# Substitutions in a minibinder against LafX

The target is LafX from Aeromonadaceae.

Target sequence: MEKRNPVSPPAENPVPPAPSAACGRAELGPIFARLLMLQQSTAQACEAGQWGWLSELDKQLKKALEELAPYRHQLNARQRDLLQRFAEQYRAQWSRVRLQAEALDSQLDQLRQQHQGTLAYDWVSQLEDEA

Starting binder sequence: PEEAEIMLIVIKQRILILWIIIILALLSSSGKKGGKKEEEEAEEEMEEMEEMYESLMRRMRRRR

Every structure and outcome described here is computed, not measured.

## Step 1: M7I + R59K

Binder M7, in helix 1, lies against target W51, V97, Q100 and L104. Binder R59, in helix 2, forms salt bridges with target D105 and D109 but sits near the positive target R112.

The variant ranks higher than the start and becomes the working design. I7 trades target V97 for A101, while the new lysine keeps the salt bridges without approaching R112. Less repulsion is a plausible reason, though either substitution could be responsible.

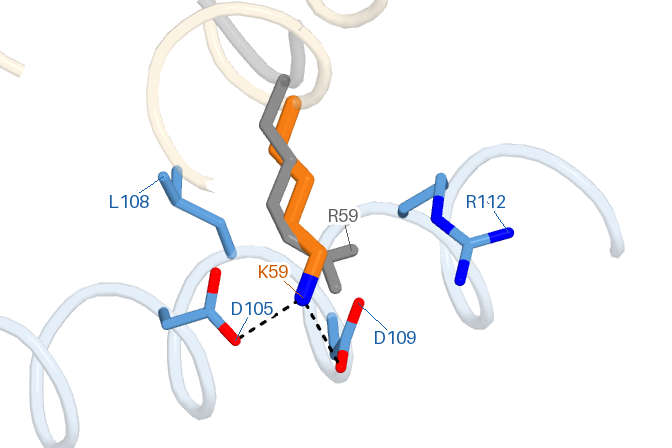
R59K with target D105, L108, D109 and R112, showing the old side chain in gray, the new one in orange and target residues in blue. Each close-up shows one of several predicted models, with close polar atoms joined by dashes; only those that persist from model to model count as bonds in the text.

## Step 2: I6E + I17V

In binder helix 1, I6 rests on target W51, and I17 reaches target D58, L61, K62 and Y90.

The modelled interface deteriorates. E6 only grazes W51, and the shorter V17 lets go of D58. Both substitutions remove nonpolar surface, which probably loosens the fit of the helix.

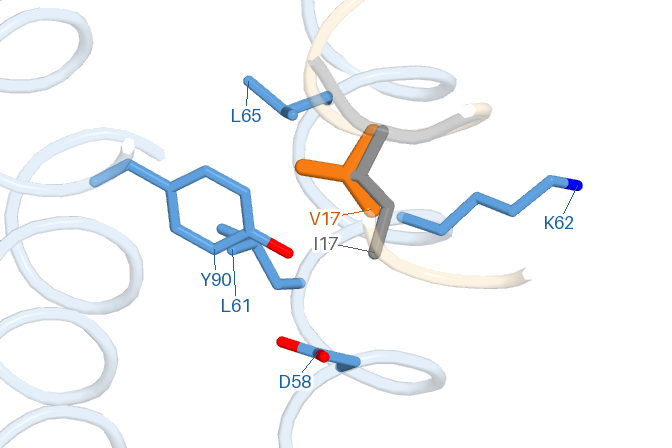
I17V among target D58, L61, K62, L65 and Y90.

## Step 3: I6E + E41Q

Binder I6, the neighbor of target W51, again becomes glutamate. Binder E41, in helix 2, starts with only a marginal contact to target R91.

This pair scores below the working design. Q41 stays peripheral, and E6 again largely loses W51. The shared result of steps 2 and 3 suggests that a carboxylate is a poor cover for this tryptophan, although I6E is never tested alone.

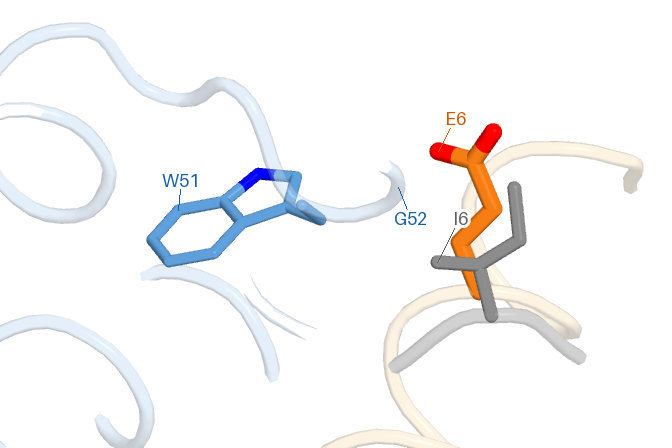
I6E beside target W51 and G52.

## Step 4: Q13Y + R14K

Midway along binder helix 1, Q13 hydrogen-bonds to the side chain and backbone of target S55. Binder R14 forms a salt bridge with target D58, hydrogen-bonds to Y90 and Q93, and touches L54.

The variant is predicted to bind more weakly. Y13 lies along target D58, K59 and K62 without the serine hydrogen bonds. K14 keeps its polar partners but leaves L54. Either the missing bonds or the smaller charged group could account for the drop.

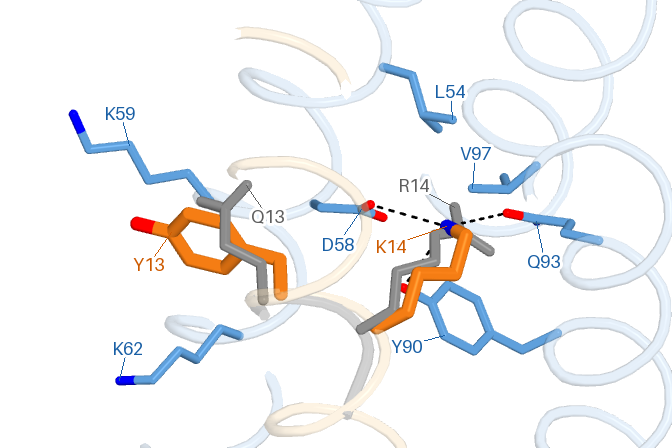
Q13Y + R14K with target L54, D58, K59, K62, Y90 and Q93.

## Step 5: I21L + E45D

Binder I21, in helix 1, occupies a hydrophobic patch formed by target L65, F86, A87 and Y90. Binder E45, in helix 2, pairs with target R91.

The modelled interface improves, and both substitutions are carried forward. L21 and D45 keep the same partners, while binder E41 gains a salt bridge to R91 and binder E48 settles against target W94. Leucine's different branching or the shorter acid may let the helices seat more closely.

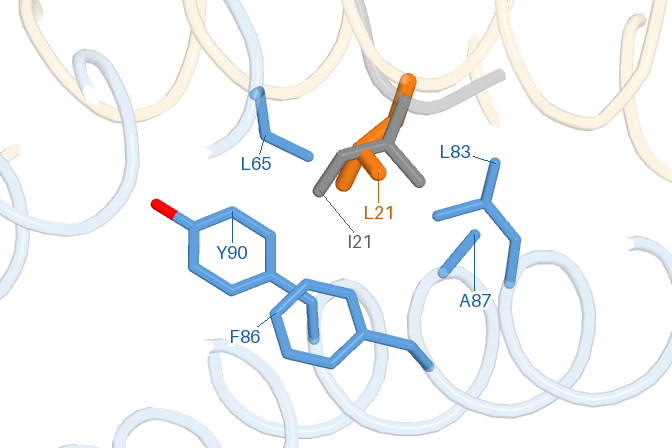
I21L among target L65, L83, F86, A87 and Y90.

## Step 6: R14E + L24Y

Binder R14 links target D58, Y90 and Q93. Binder L24, late in helix 1, touches target L65, A69 and R72.

The variant ranks far lower. It cannot be placed reliably on the target, so its new contacts are unknown. An acid facing D58 would turn attraction into repulsion, but the bulky tyrosine may also contribute.

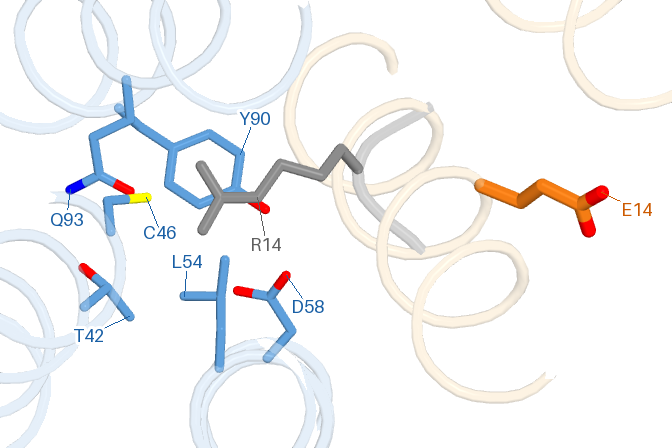
R14E laid onto the earlier design's pose, near target L54, D58, Y90 and Q93.

## Step 7: A42Q + M49Q

In binder helix 2, A42 is just within reach of target R91, and M49 leans on target W94.

The pair is expected to hurt considerably. Q42 meets R91 and Q49 still touches W94, but the hydrogen bonds from binder E3 to target Q100 and from binder R14 to target Y90 disappear. A polar amide may suit the tryptophan less than methionine does, or the added bulk at 42 may shift the binder.

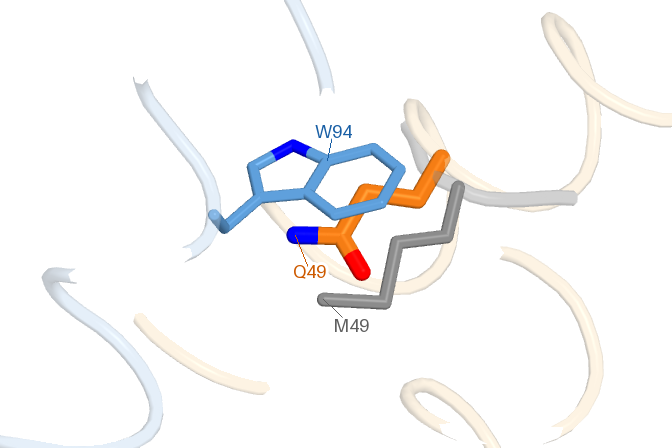
M49Q next to target W94.

## Step 8: I9E + D45N

Binder I9, in helix 1, hardly meets target S55, whereas binder D45 forms a salt bridge with target R91.

The result scores below the working design. E9 remains at the margin, and N45 touches R91 and hydrogen-bonds to its backbone. That neutral contact probably does not make up for the lost charge pair.

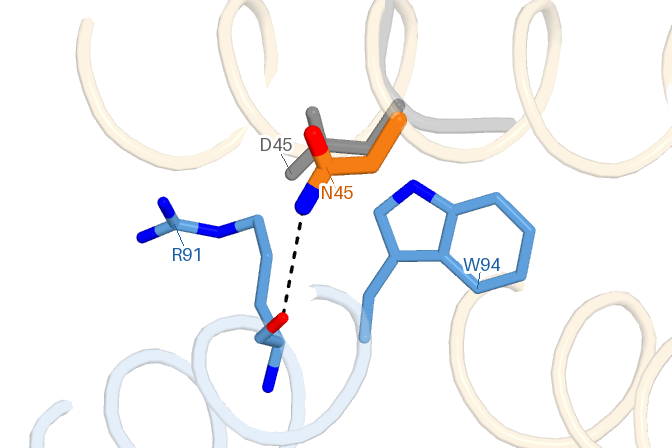
D45N with target R91 and W94.

## Step 9: L56D + R62L

Late in binder helix 2, L56 sits against target A101, L104 and D105, and R62 lies beside the like-charged target R112.

Predicted binding is much weaker. D56 gives up the leucine's packing and brings a negative charge near D105, while L62 finds no lasting partner. The aspartate likely costs more than any relief from repulsion at R112.

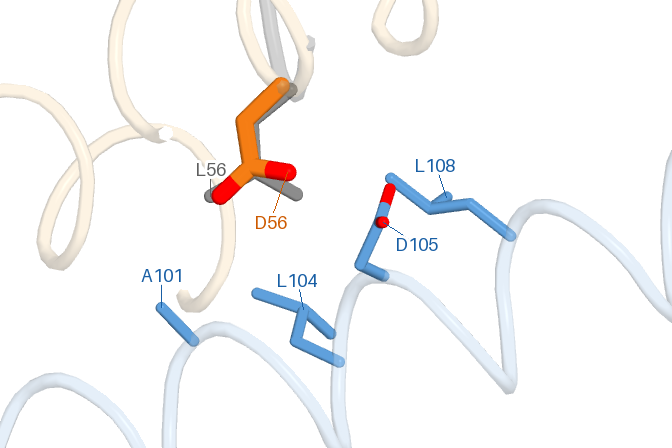
L56D with target A101, L104, D105 and L108.

## Step 10: E41D + L56D

Binder E41 forms a salt bridge with target R91, and binder L56 covers target A101, L104 and D105. Both become aspartate.

The modelled interface deteriorates sharply. D41 falls short of the salt bridge, and D56 again faces D105. As in step 9, distant contacts suffer too, including that of binder L21 with target F86. The repeated pattern points to L56D as the main cause.

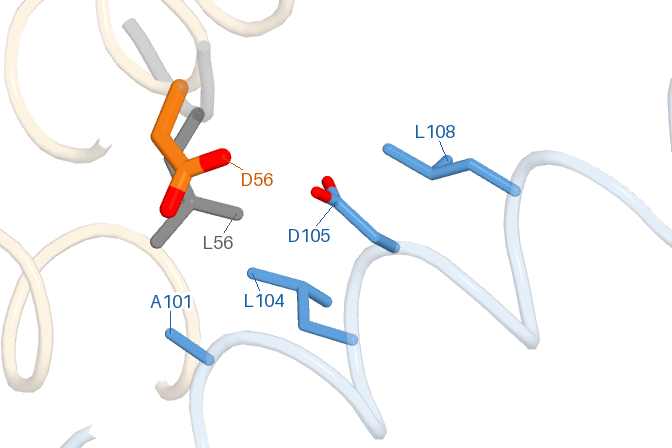
L56D facing target A101, L104, D105 and L108.

## Step 11: D45W + S55A

Binder D45 pairs with target R91, and binder S55, farther along helix 2, hydrogen-bonds to target D105.

The variant scores far below the working design. W45 lies against target R91 and W94 but cannot form a salt bridge, and A55 makes no stable contact. Aromatic packing apparently does not replace these polar interactions, though the two losses cannot be separated.

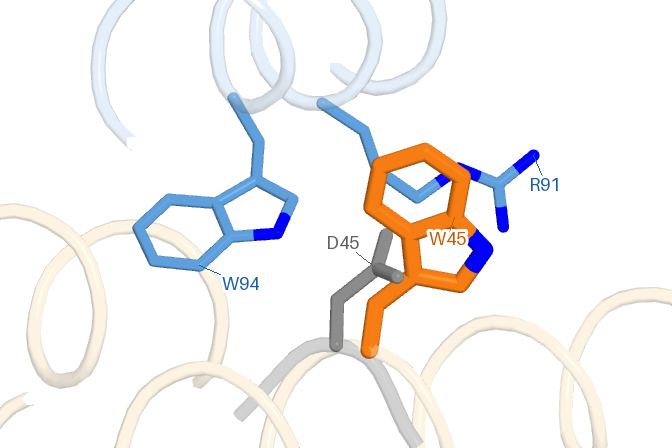
D45W beside target R91 and W94.

## Step 12: A25L + E38L

Binder A25, near the end of helix 1, touches target L83. Binder E38, early in helix 2, lies against another acid, target E88.

The pair is predicted to bind more tightly and joins the working design. L25 covers target L83 and Q84, L38 rests on target A87, and binder L21 now reaches L83 as well. The gain plausibly combines a broader hydrophobic patch with the removal of charge repulsion.

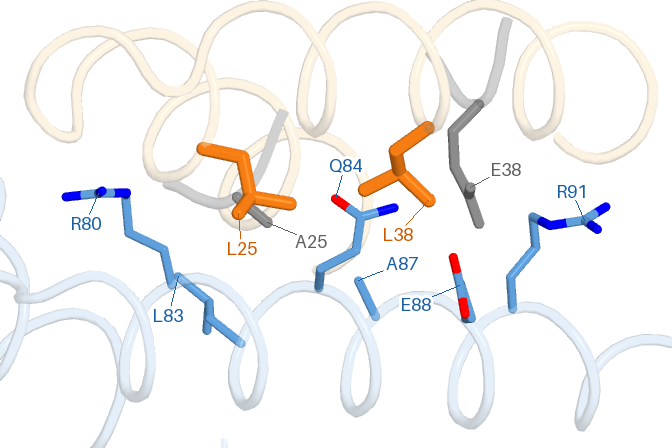
A25L + E38L with target L83, Q84, A87 and E88.

## Step 13: I7V + Q13R

Binder I7 contacts target W51, Q100, A101 and L104, and binder Q13 hydrogen-bonds to target S55.

The ranking is essentially unchanged, and the working design stays. V7 loses Q100, while R13 preserves the serine hydrogen bonds and reaches target K59. Keeping those bonds may be why arginine is tolerated here, in contrast to the tyrosine-containing pair of step 4.

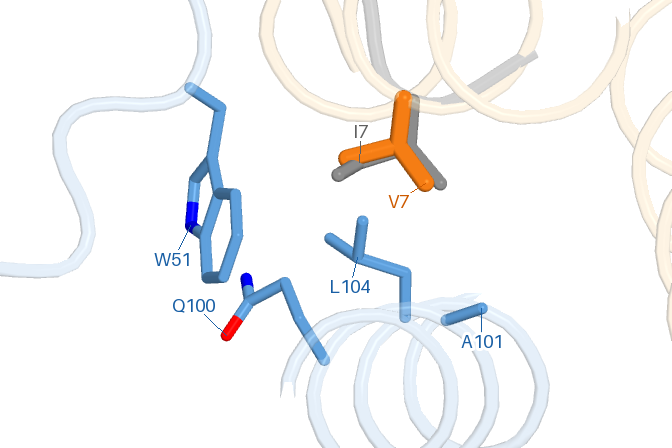
I7V among target W51, Q100, A101 and L104.

## Step 14: I20L + E41Q

Binder I20, in helix 1, touches target L65. Binder E41 holds target R91 through a salt bridge and a backbone hydrogen bond.

The variant scores about level with the working design and is not adopted. L20 only brushes the target, and Q41 keeps the hydrogen bond without the charge pair. That charge may be dispensable because binder D45 also pairs with R91.

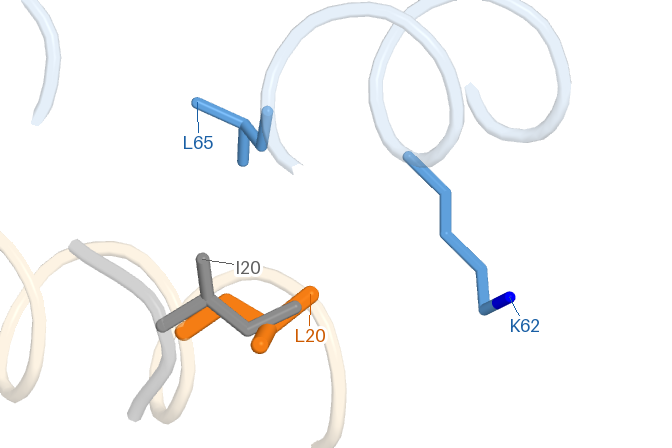
I20L near target K62 and L65.

## Step 15: I7V + E48L

Binder I7 sits among target W51, Q100, A101 and L104. Binder E48, in helix 2, rests on and hydrogen-bonds to target W94 and forms a salt bridge with target R98.

This combination ranks lower. V7 again loses Q100, L48 has no consistent partner, and binder M52 comes off W94. Since I7V was part of a neutral pair in step 13, losing the acid is the likelier cause.

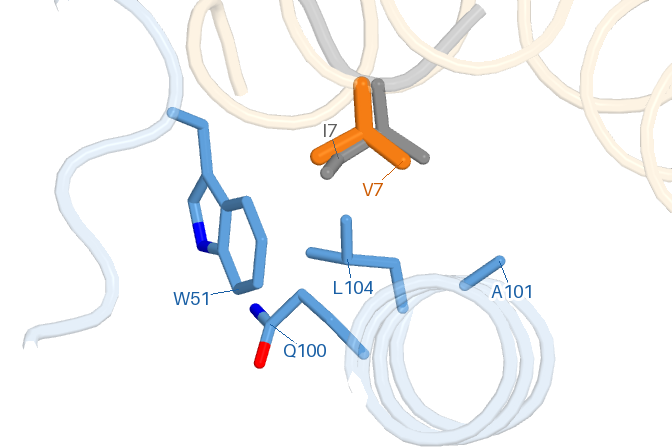
I7V with target W51, Q100, A101 and L104.

## Step 16: A4G + I11F

In binder helix 1, A4 skims target L104 and I11 meets target W94.

Together the substitutions are expected to hurt. F11 spreads over target W94, V97 and A101, but binder I7 loses A101 and L104, and binder L56 loses A101. The ring may crowd its neighbors away, and glycine may also make the helix less stable.

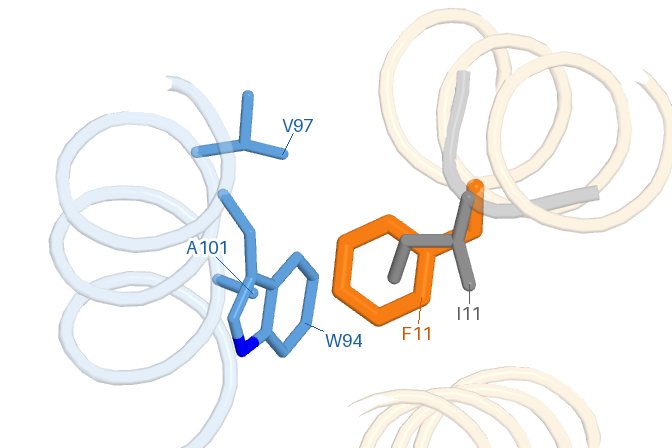
I11F against target W94, V97 and A101.

## Step 17: L38V + E48R

Binder L38 rests on target A87, and binder E48 engages target W94 and R98.

Weaker binding is predicted. V38 no longer reaches A87, and R48 loses the hydrogen bond and salt bridge, scarcely touching R98. This fits the preference for an acid suggested by step 15, though the shorter valine may share the cost.

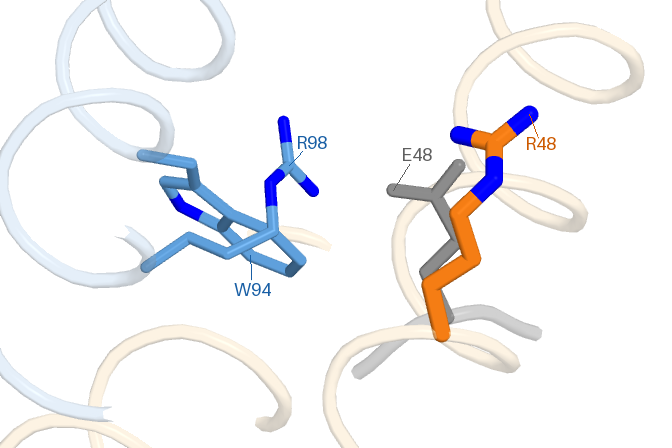
E48R near target W94 and R98.

## Step 18: L24I + E48D

Binder L24 lies against target L65, A69 and R72, while binder E48 bridges target W94 and R98.

The variant ranks about the same, so neither substitution is kept. I24 exchanges R72 for target L83, and D48 retains both the hydrogen bond and the salt bridge. Charge seems to matter more than length at position 48.

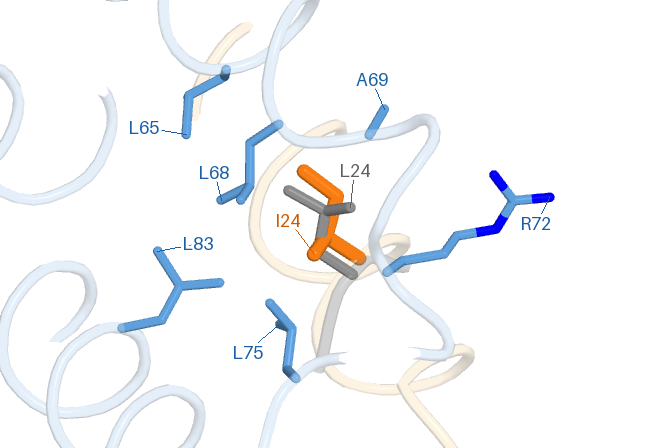
L24I with target L65, A69, R72 and L83.

## Step 19: R14Y + L21V

Binder R14 ties together target D58, Y90 and Q93. Binder L21 fills the patch of target L65, L83, F86, A87 and Y90.

The modelled interface deteriorates. Y14 lies against target Y90, W94 and V97 and still bonds to Q93, but the D58 salt bridge and Y90 hydrogen bond are gone. V21 loses Y90. The new ring contacts probably cannot offset the broken polar network and the smaller side chain at 21.

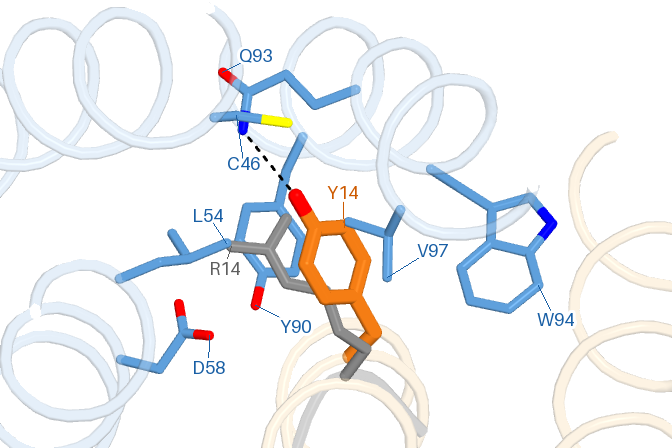
R14Y among target D58, Y90, Q93, W94 and V97.

## The design with M7I + I21L + A25L + E38L + E45D + R59K

The best design combines steps 1, 5 and 12. It ranks far higher than the start, and its interface is predicted with confidence.

Final binder sequence: PEEAEIILIVIKQRILILWILIILLLLSSSGKKGGKKLEEEAEEDMEEMEEMYESLMRKMRRRR

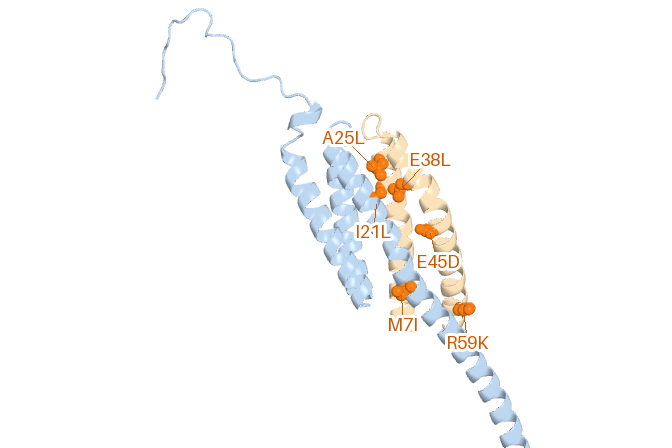
The final complex, with the target in pale blue, the binder in pale orange and side chains that differ from the start as orange spheres.

## What the predictions favor against LafX

Substitutions were made in pairs, so preferences at single positions are inferences.

The predictions favor aliphatic side chains at both ends of the interface. Binder I6, I7 and L56 cover the region of target W51, A101 and L104, while binder I17, L21, L24, L25 and L38 cover the region of target L65, L83, A87 and Y90. Between them, binder I11, M49 and M52 surround target W94.

The favored polar residues match their partners. Binder position 14 does best with arginine facing target D58, Y90 and Q93, and position 13 with glutamine or arginine bonding to target S55. Acids at binder 45 and 48 complement target R91 and R98. Binder S55 and K59 engage target D105, with the lysine also reaching D109. Binder positions 20 and 41 appear more forgiving.

The models disfavor acids at binder 14 and 56, where they face target acids, and probably at 38 as well. Also best avoided are polar replacements at 6 and 49, loss of the negative charge at 45 or 48, and aromatic rings that gain contact at the expense of a salt bridge, a hydrogen bond or a neighbor's packing.